Mutating a nanobody against a NucA/NucB deoxyribonuclease domain

The target is a NucA/NucB deoxyribonuclease domain-containing protein from Enterobacterales.

Target sequence, possibly one domain of the protein: MDPWGQKGCKVTIGDKKTHDIVLTLTKSEYKEAFGHLADFITKKGNDIFTVDRTGATNRRRLSLQNYSTKTGFDRDEFPMAMFKEGGKGASVRYISISDNRGAGSSISHALSPYPDGTKVKIIVE

Starting nanobody, numbered sequentially rather than by an antibody scheme: QVQLQESGGGLVQAGGSLRLSCAASGNISSDDPMGWYRQAPGKEREFVAAIFSPDRIFYADSVKGRFTISRDNAKNTVYLQMNSLKPEDTAVYYCASLPYQYWGQGTQVTVSS

Here is the predicted structure of the unmutated complex.
Amino acid sequence: MDPWGQKGCKVTIGDKKTHDIVLTLTKSEYKEAFGHLADFITKKGNDIFTVDRTGATNRRRLSLQNYSTKTGFDRDEFPMAMFKEGGKGASVRYISISDNRGAGSSISHALSPYPDGTKVKIIVE
Amino acid sequence: QVQLQESGGGLVQAGGSLRLSCAASGNISSDDPMGWYRQAPGKEREFVAAIFSPDRIFYADSVKGRFTISRDNAKNTVYLQMNSLKPEDTAVYYCASLPYQYWGQGTQVTVSS
């Protein structure tokens, strides 16, 4: 683990068949964002996501287009726009700004070494 | 403890070729994902190529078609074959063991025009 870089995020080797890496999230570190993520995975049964930063801006626009801003909150989206599976129809939840920014920063930093096309299995503990 | 040793860098004219080697020691499995990154002076380190498995090989757009990453499991070594080199490929090249973030010391590649 790199203790100065990623709170609540750990990356390990994937199964070399369905996913390249496993991203393990510690729910207690960012209860709202990681809780939203855990709920999504449980409800939809999809836990493998493909990194695609090139399309992220457009996917975020599409996922949030019908959700107004709310003072004091961020619109947390899942799947995140950095994943190909995000965009229109993504799950959106209003959560605290500090939780959303921290979770997003930690995930982005943990995944920063990996190129677009990387398949990530996400586990929330 | 894991150690990575890069070699094969040097000075080459534009259009030339070099082959970089990354010898791994310690507890690196021949199945561990490995990658190459590079850093030019004054710039941030950037992704070049990675091999997760024989079927999962990735390249930066700037090197596709010119560079090839490969692995020799018997030697516990990863290679970066660099063809059609350009001056903009000049950088220190680093080998990395993913996801454990072990890094080598780097090897200098200088491409003259």
């Amino acid at each position: 683990m790199d203790p100065w870089g990623q709170k609540g995020c750990k990356v390990t080797i994937g199964d070399k068949k369905t996913h390249d890496i496993v991203l393990t999230l510690t729910k207690s570190e960012y209860k709202e964002a990681f809780g939203h993520l855990a709920d999504f995975i449980t409800k939809k049964g999809n836990d493998i996501f493909t990194v695609d930063r090139t399309g992220a801006t457009n996917r975020r626009r599409l996922s949030l287009q019908n959700y107004s801003t709310k003072t004091g909150f961020d619109r947390d989206e899942f799947p995140m726009a950095m994943f190909k599976e995000g965009g229109k129809g993504a799950s959106v939840r209003y959560i605290s700004i500090s939780d959303n920014r921290g979770a997003g920063s930690s995930i982005s930093h943990a995944l920063s070494p990996y190129p677009d096309g990387t398949k990530v299995k996400i586990i929330v503990e | 403890q894991v150690q990575l040793q890069e070699s094969g860098g040097g000075l080459v004219q534009a259009g030339g070729s070099l082959r970089l080697s990354c010898a791994a020691s310690g507890n690196i499995s021949s199945d561990d994902p490995m990658g190459w990154y590079r850093q030019a002076p004054g710039k941030e380190r950037e992704f070049v190529a990675a091999i997760f498995s024989p079927d999962r090989i990735f390249y930066a757009d700037s090197v596709k078609g010119r560079f090839t990453i490969s692995r020799d499991n018997a030697k516990n070594t990863v290679y970066l074959q660099m063809n059609s080199l350009k001056p903009e490929d000049t950088a220190v090249y680093y080998c990395a063991s993913l996801p454990y973030q072990y890094w080598g010391q780097g090897t200098q590649v200088t491409v003259s025009s």

All the structures and binding outcomes here are computed predictions, and none has been measured.

The first mutant is F58S, in CDR2, where the phenylalanine lies against P115 and G117 in a target loop. It is expected to be a much weaker binder than the start. The serine hydrogen bonds to the backbone of target D116 but gives up both of the ring's contacts, and binder P33 loses target I13. One exposed hydrogen bond, competing with water, probably cannot repay the lost nonpolar contact.

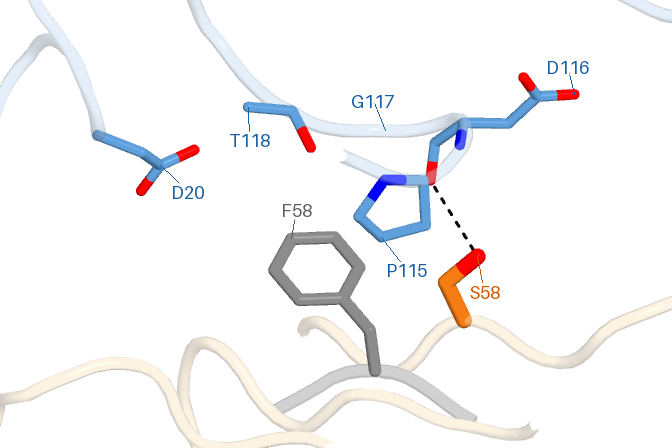
F58S beside target P115, D116 and G117, with the old side chain gray, the new one orange and target residues blue. Throughout, dashed lines are the polar contacts of just the one model drawn; the text counts only contacts that most of the models share.

F52I/P99A changes a CDR2 ring that rests on target D20 and Y114, and a CDR3 proline that touches target I13. Predicted binding is reduced. I52 keeps only D20, while A99 just grazes Y114. Both side chains cover less of the target, but this pair alone cannot show which loss matters.

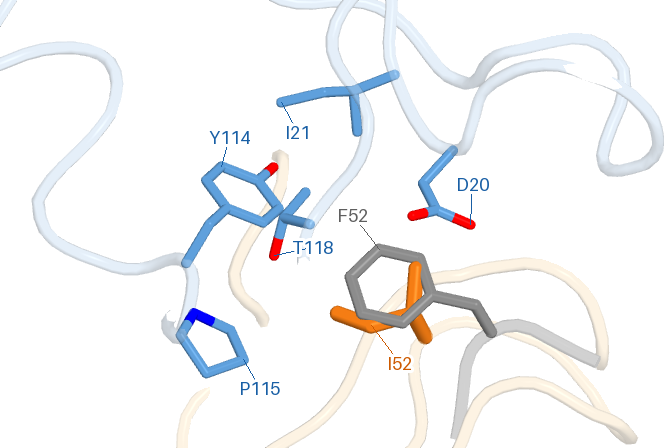
F52I with target D20, Y114 and P115.

F58H puts a smaller, more polar ring where the phenylalanine meets target P115 and G117. The mutant comes out far behind in the prediction. Yet histidine keeps both contacts and adds a hydrogen bond to target D20, so the contacts do not explain the result. One possibility is that stripping water from a polar ring costs too much here.

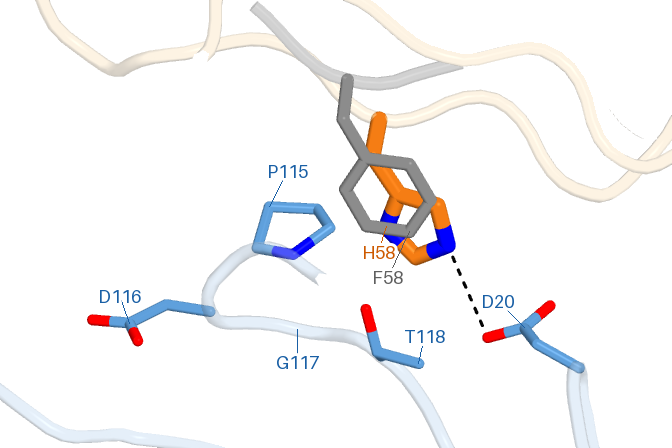
F58H with target D20, P115 and G117.

Y100S removes a CDR3 ring that leans on target I13. This is predicted to be beneficial, and the mutant becomes the running best. S100 has no lasting contact with the target, but binder L98 now reaches target P113. The small residue may give CDR3 room to settle against the surface, so that the gain comes through its neighbors.

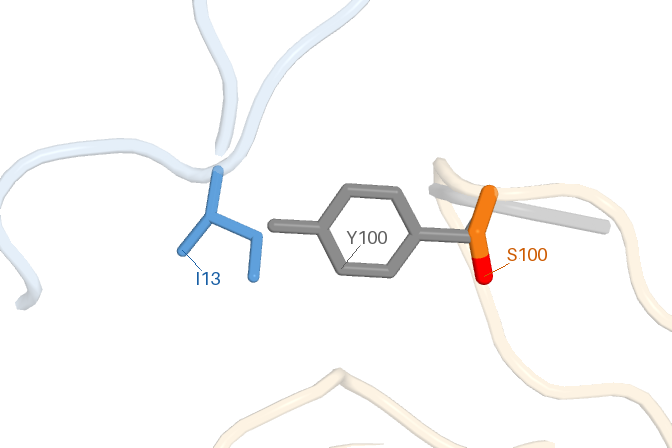
Y100S next to target I13.

With Y100S carried forward, R56V replaces a CDR2 arginine that forms a salt bridge with target D20 and a hydrogen bond to the backbone of target G117, while sitting near the target's positive K119. Predicted binding is sharply reduced. Valine only brushes target K16 and D20, and binder D31 loses its salt bridge to K16. The arginine's polar bonds seem to be worth much more than any relief from charge repulsion.

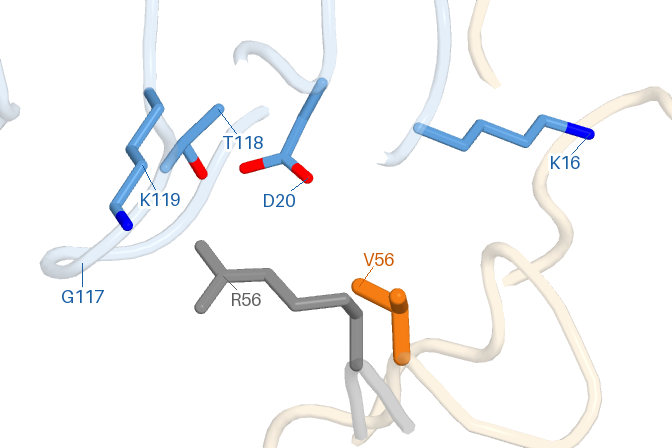
R56V among target K16, D20, G117 and K119.

In F58V/P99V, valines replace the ring on target P115 and G117 and the proline, which in the running best lies along target strand residues V11, T12 and I13. The pair is predicted to be neutral and is not kept. V58 holds only P115, V99 keeps the strand contacts, and the backbone of binder L98 gains a hydrogen bond to target Y114. Nonpolar replacements look tolerable, although a loss at one site could mask a gain at the other.

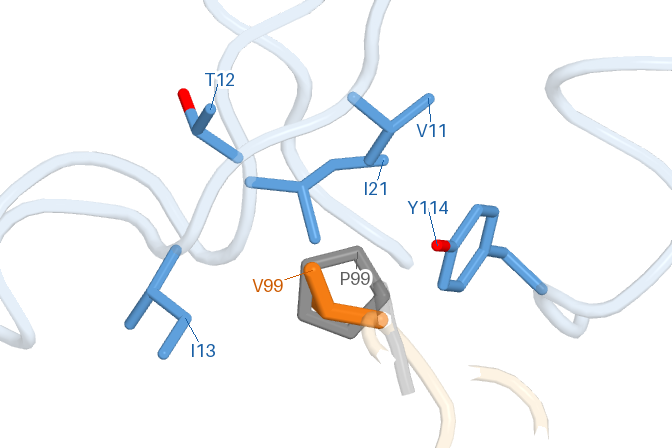
P99V against target V11, T12 and I13.

F52Q puts an amide in place of the ring that now touches target D20, Y114 and P115. It is expected to hurt badly. The prediction settles on no reliable binding arrangement, so there are no new contacts to read. A flexible polar side chain is plausibly a poor partner for the target's tyrosine and proline rings.

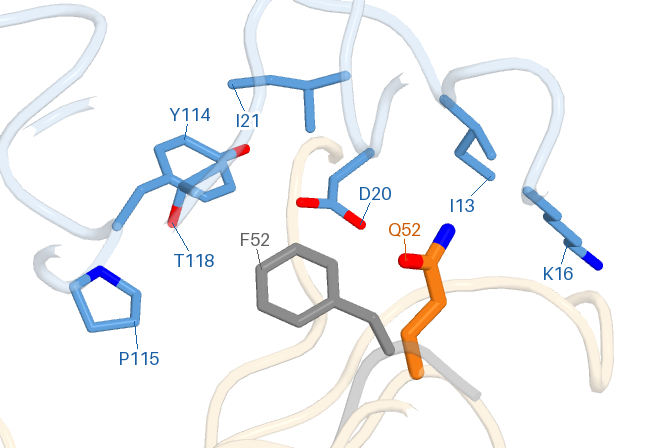
F52Q laid onto the earlier design's pose, near target D20, Y114 and P115.

R56Y/L98R exchanges the arginine bonded to target D20 and G117, along with the CDR3 leucine that sits on target P113 and Y114. This mutant is expected to be a far weaker binder, and its placement on the target is uncertain. Losing the salt bridge could be responsible, as could pushing a charge onto a nonpolar patch, and the two effects cannot be separated.

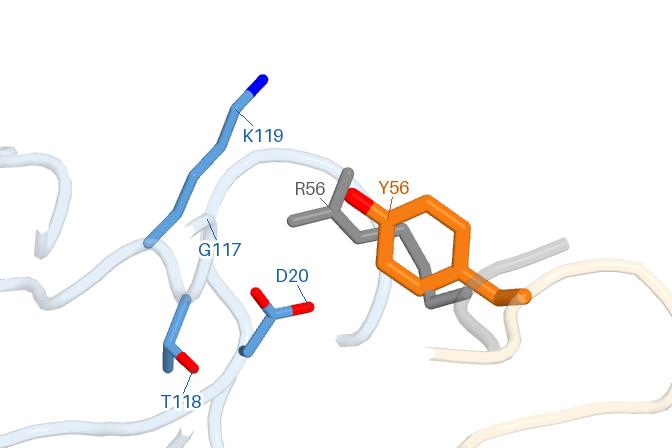
R56Y superimposed on the earlier design's pose, with target D20, G117 and K119.

D32E/P99E lengthens a CDR1 aspartate that touches target I13 and puts an acid in place of the proline on target V11, T12 and I13. It comes out behind in the prediction. E32 makes no stable contact, E99 keeps only I13, and the nanobody shifts so that its Q101 and W103 meet target W4. A charge may suit the largely nonpolar strand poorly, though either mutation could cause the shift.

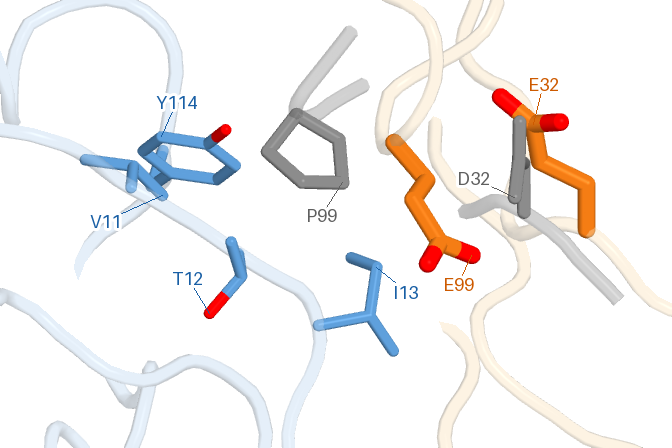
P99E and D32E with target V11, T12, I13 and Y114.

F58L offers target P115 and G117 an aliphatic side chain instead of the phenyl ring. Predicted binding is essentially unchanged, so the running best still carries only Y100S. Leucine keeps both contacts. Set beside serine and histidine, it suggests that position 58 needs nonpolar bulk and can do without aromaticity.

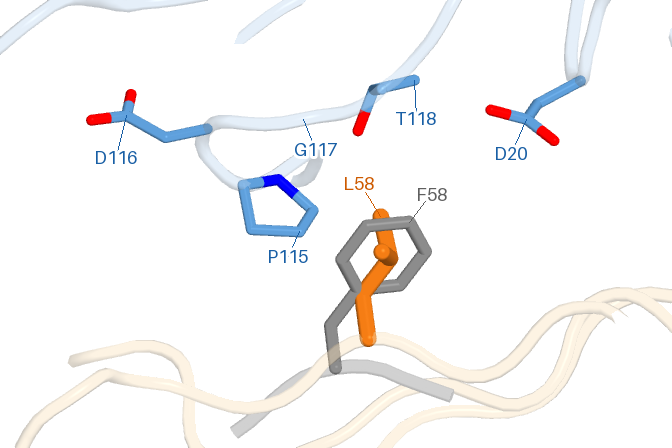
F58L beside target P115, D116 and G117.

L98T shortens the side chain lying on target P113 and Y114 and gives it a hydroxyl. The mutation is predicted to be strongly deleterious. T98 keeps Y114 but trades P113 for target W4, which binder Q101 and W103 also pick up, and binder Y37 no longer rests against P113. Leucine's reach and nonpolar surface probably help seat the nanobody on this loop, and the W4 contacts appear to be no substitute.

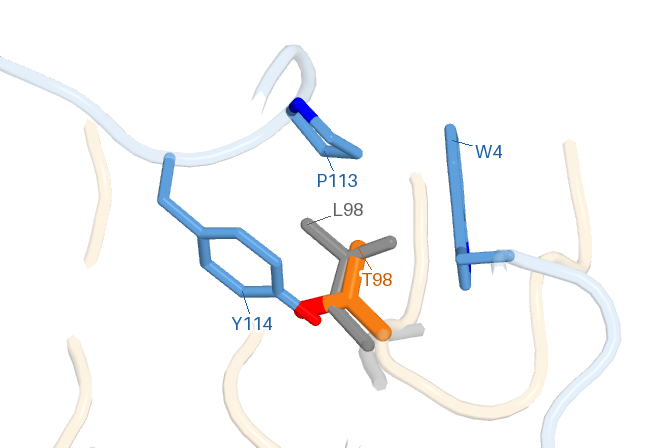
L98T with target W4, P113 and Y114.

F58Y/P99F adds a hydroxyl to the ring on target P115 and G117, and swaps the proline on target V11, T12 and I13 for a large aromatic. Predicted binding is greatly reduced. Both positions keep their partners, and Y58 adds a hydrogen bond to target D20, but binder D31, P33 and Y37 lose packing against target K16, I13 and P113, respectively. The extra bulk may disturb the wider fit. Y58 also recalls the polar histidine, but neither mutation can be blamed alone.

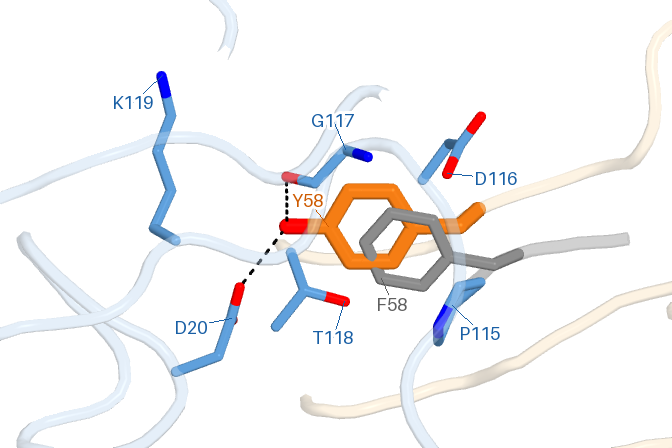
F58Y with target D20, P115 and G117.

P99T sets a small, branched alcohol where the proline contacts target V11, T12 and I13. It comes out about level in the prediction and is not carried forward. Threonine retains those contacts and hydrogen bonds to target Y114, as does the backbone of binder L98, while binder P33 loses target I13. The new bonds may only just pay for the displaced water and the lost contact.

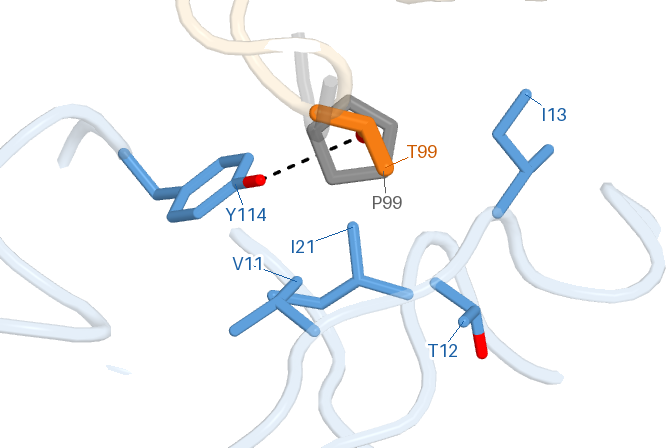
P99T alongside target V11, T12, I13 and Y114.

F52I now appears by itself, replacing the ring on target D20, Y114 and P115. It is predicted to be neutral, and F52 stays. Isoleucine touches only D20, so the contrast with glutamine suggests that nonpolar character matters more than the ring's particular contacts. It also points toward P99A as the trouble in F52I/P99A, although that mutant still had Y100.

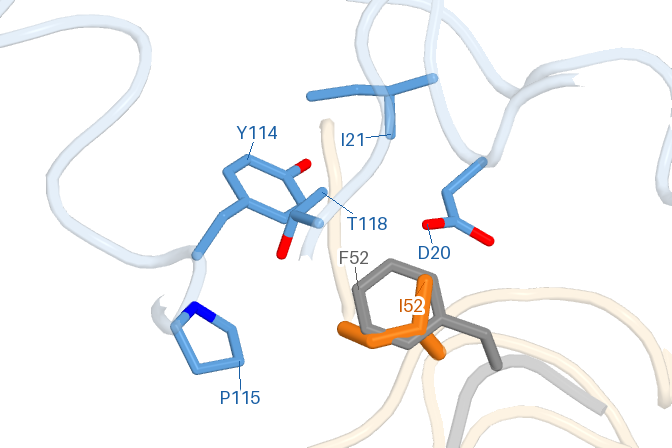
F52I near target D20, I21, Y114 and P115.

Q101R lengthens a CDR3 residue whose only contact is a hydrogen bond to target Q6, and makes it positive. Predicted binding is improved, and Q101R joins Y100S in the running best. Arginine keeps the Q6 bond, adds hydrogen bonds to the backbone of target H109 and A110, and lies against target A110 and P113. H109 and A110 sit near the end of a helix, where free carbonyls likely welcome a positive hydrogen bond donor.

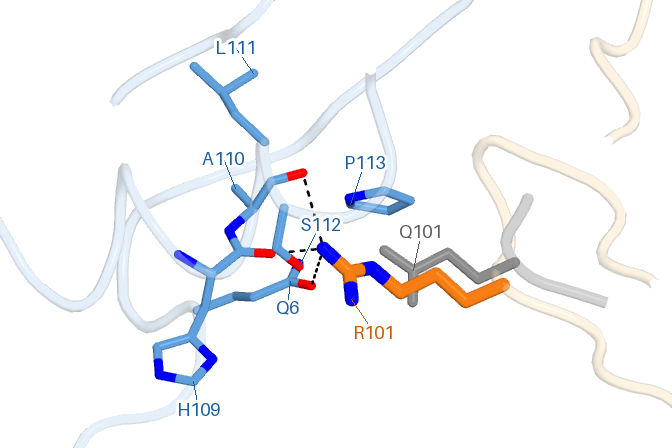
Q101R with target Q6, H109, A110 and P113.

F58L/P99L places leucines where the phenylalanine touches target P115 and G117 and the proline touches target V11, T12 and I13. The mutant is expected to be a stronger binder and becomes the running best. L58 contacts G117, L99 contacts V11 and I13, and the backbone of binder L98 gains a hydrogen bond to target Y114. That bond also appeared in mutants with no predicted gain, so leucine's fit on the nonpolar strand is a likelier explanation. The earlier neutral F58L supports this reading, but P99L is never tested alone.

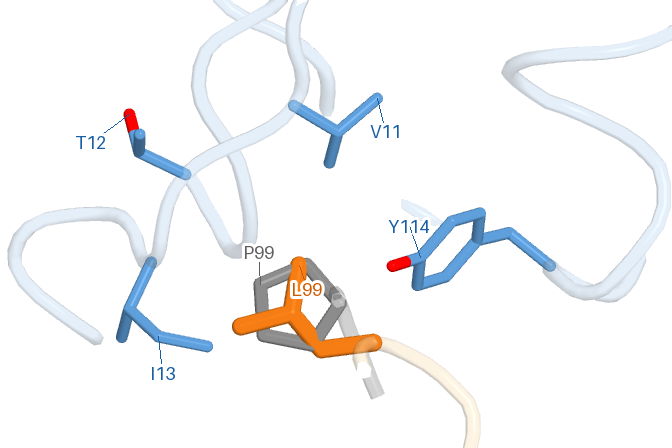
P99L against target V11, T12, I13 and Y114.

R56S/L98G cuts back the arginine bonded to target D20 and G117 and removes the leucine side chain from target P113 and Y114. The pair is expected to hurt severely, and the running best stands. No dependable pose emerges. Both positions were sensitive when mutated singly, so both losses plausibly contribute.

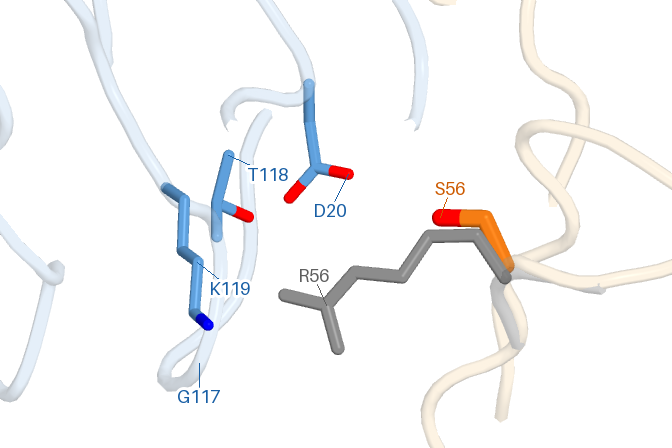
R56S overlaid on the earlier design's pose, with target D20, G117 and K119.

The best design overall is F58L/P99L/Y100S/Q101R, which comes out far ahead of the start in the prediction and has a confidently modelled interface.

Its sequence: QVQLQESGGGLVQAGGSLRLSCAASGNISSDDPMGWYRQAPGKEREFVAAIFSPDRILYADSVKGRFTISRDNAKNTVYLQMNSLKPEDTAVYYCASLLSRYWGQGTQVTVSS

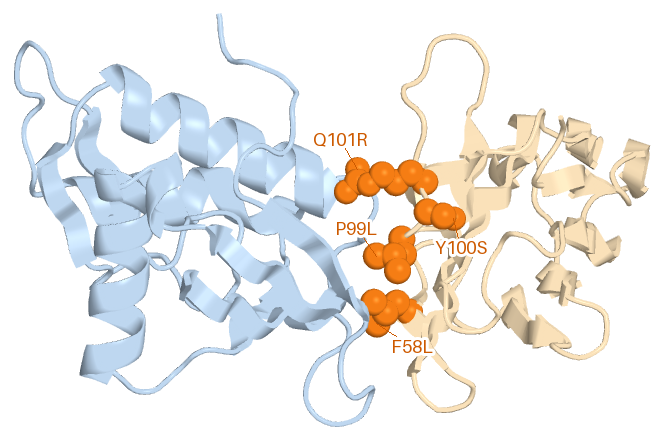
The whole final complex, with the target pale blue, the binder pale orange and the side chains that differ from the start as orange spheres.

The predictions favor a binder that covers the target loop from P113 to G117 with nonpolar side chains and anchors it with arginines. Binder R56 pairs with target D20 and the G117 backbone, while binder R101 reaches the helix end at target H109 and A110. Leucine is favored at binder position 98, over target P113 and Y114. Position 52 accepts phenylalanine or isoleucine, and position 58 phenylalanine or leucine. At position 99, facing target V11 and I13, leucine looks the best of those tried, and at position 100 a small serine is preferred to tyrosine. Binder D31, P33, Y37 and F47 also contact the target, but their importance is untested.

The predictions argue against giving up R56, shrinking L98, or making positions 52 and 58 polar, even when a new hydrogen bond is on offer. Alanine, glutamate and phenylalanine at position 99 are also suspect, though each appears only alongside another mutation.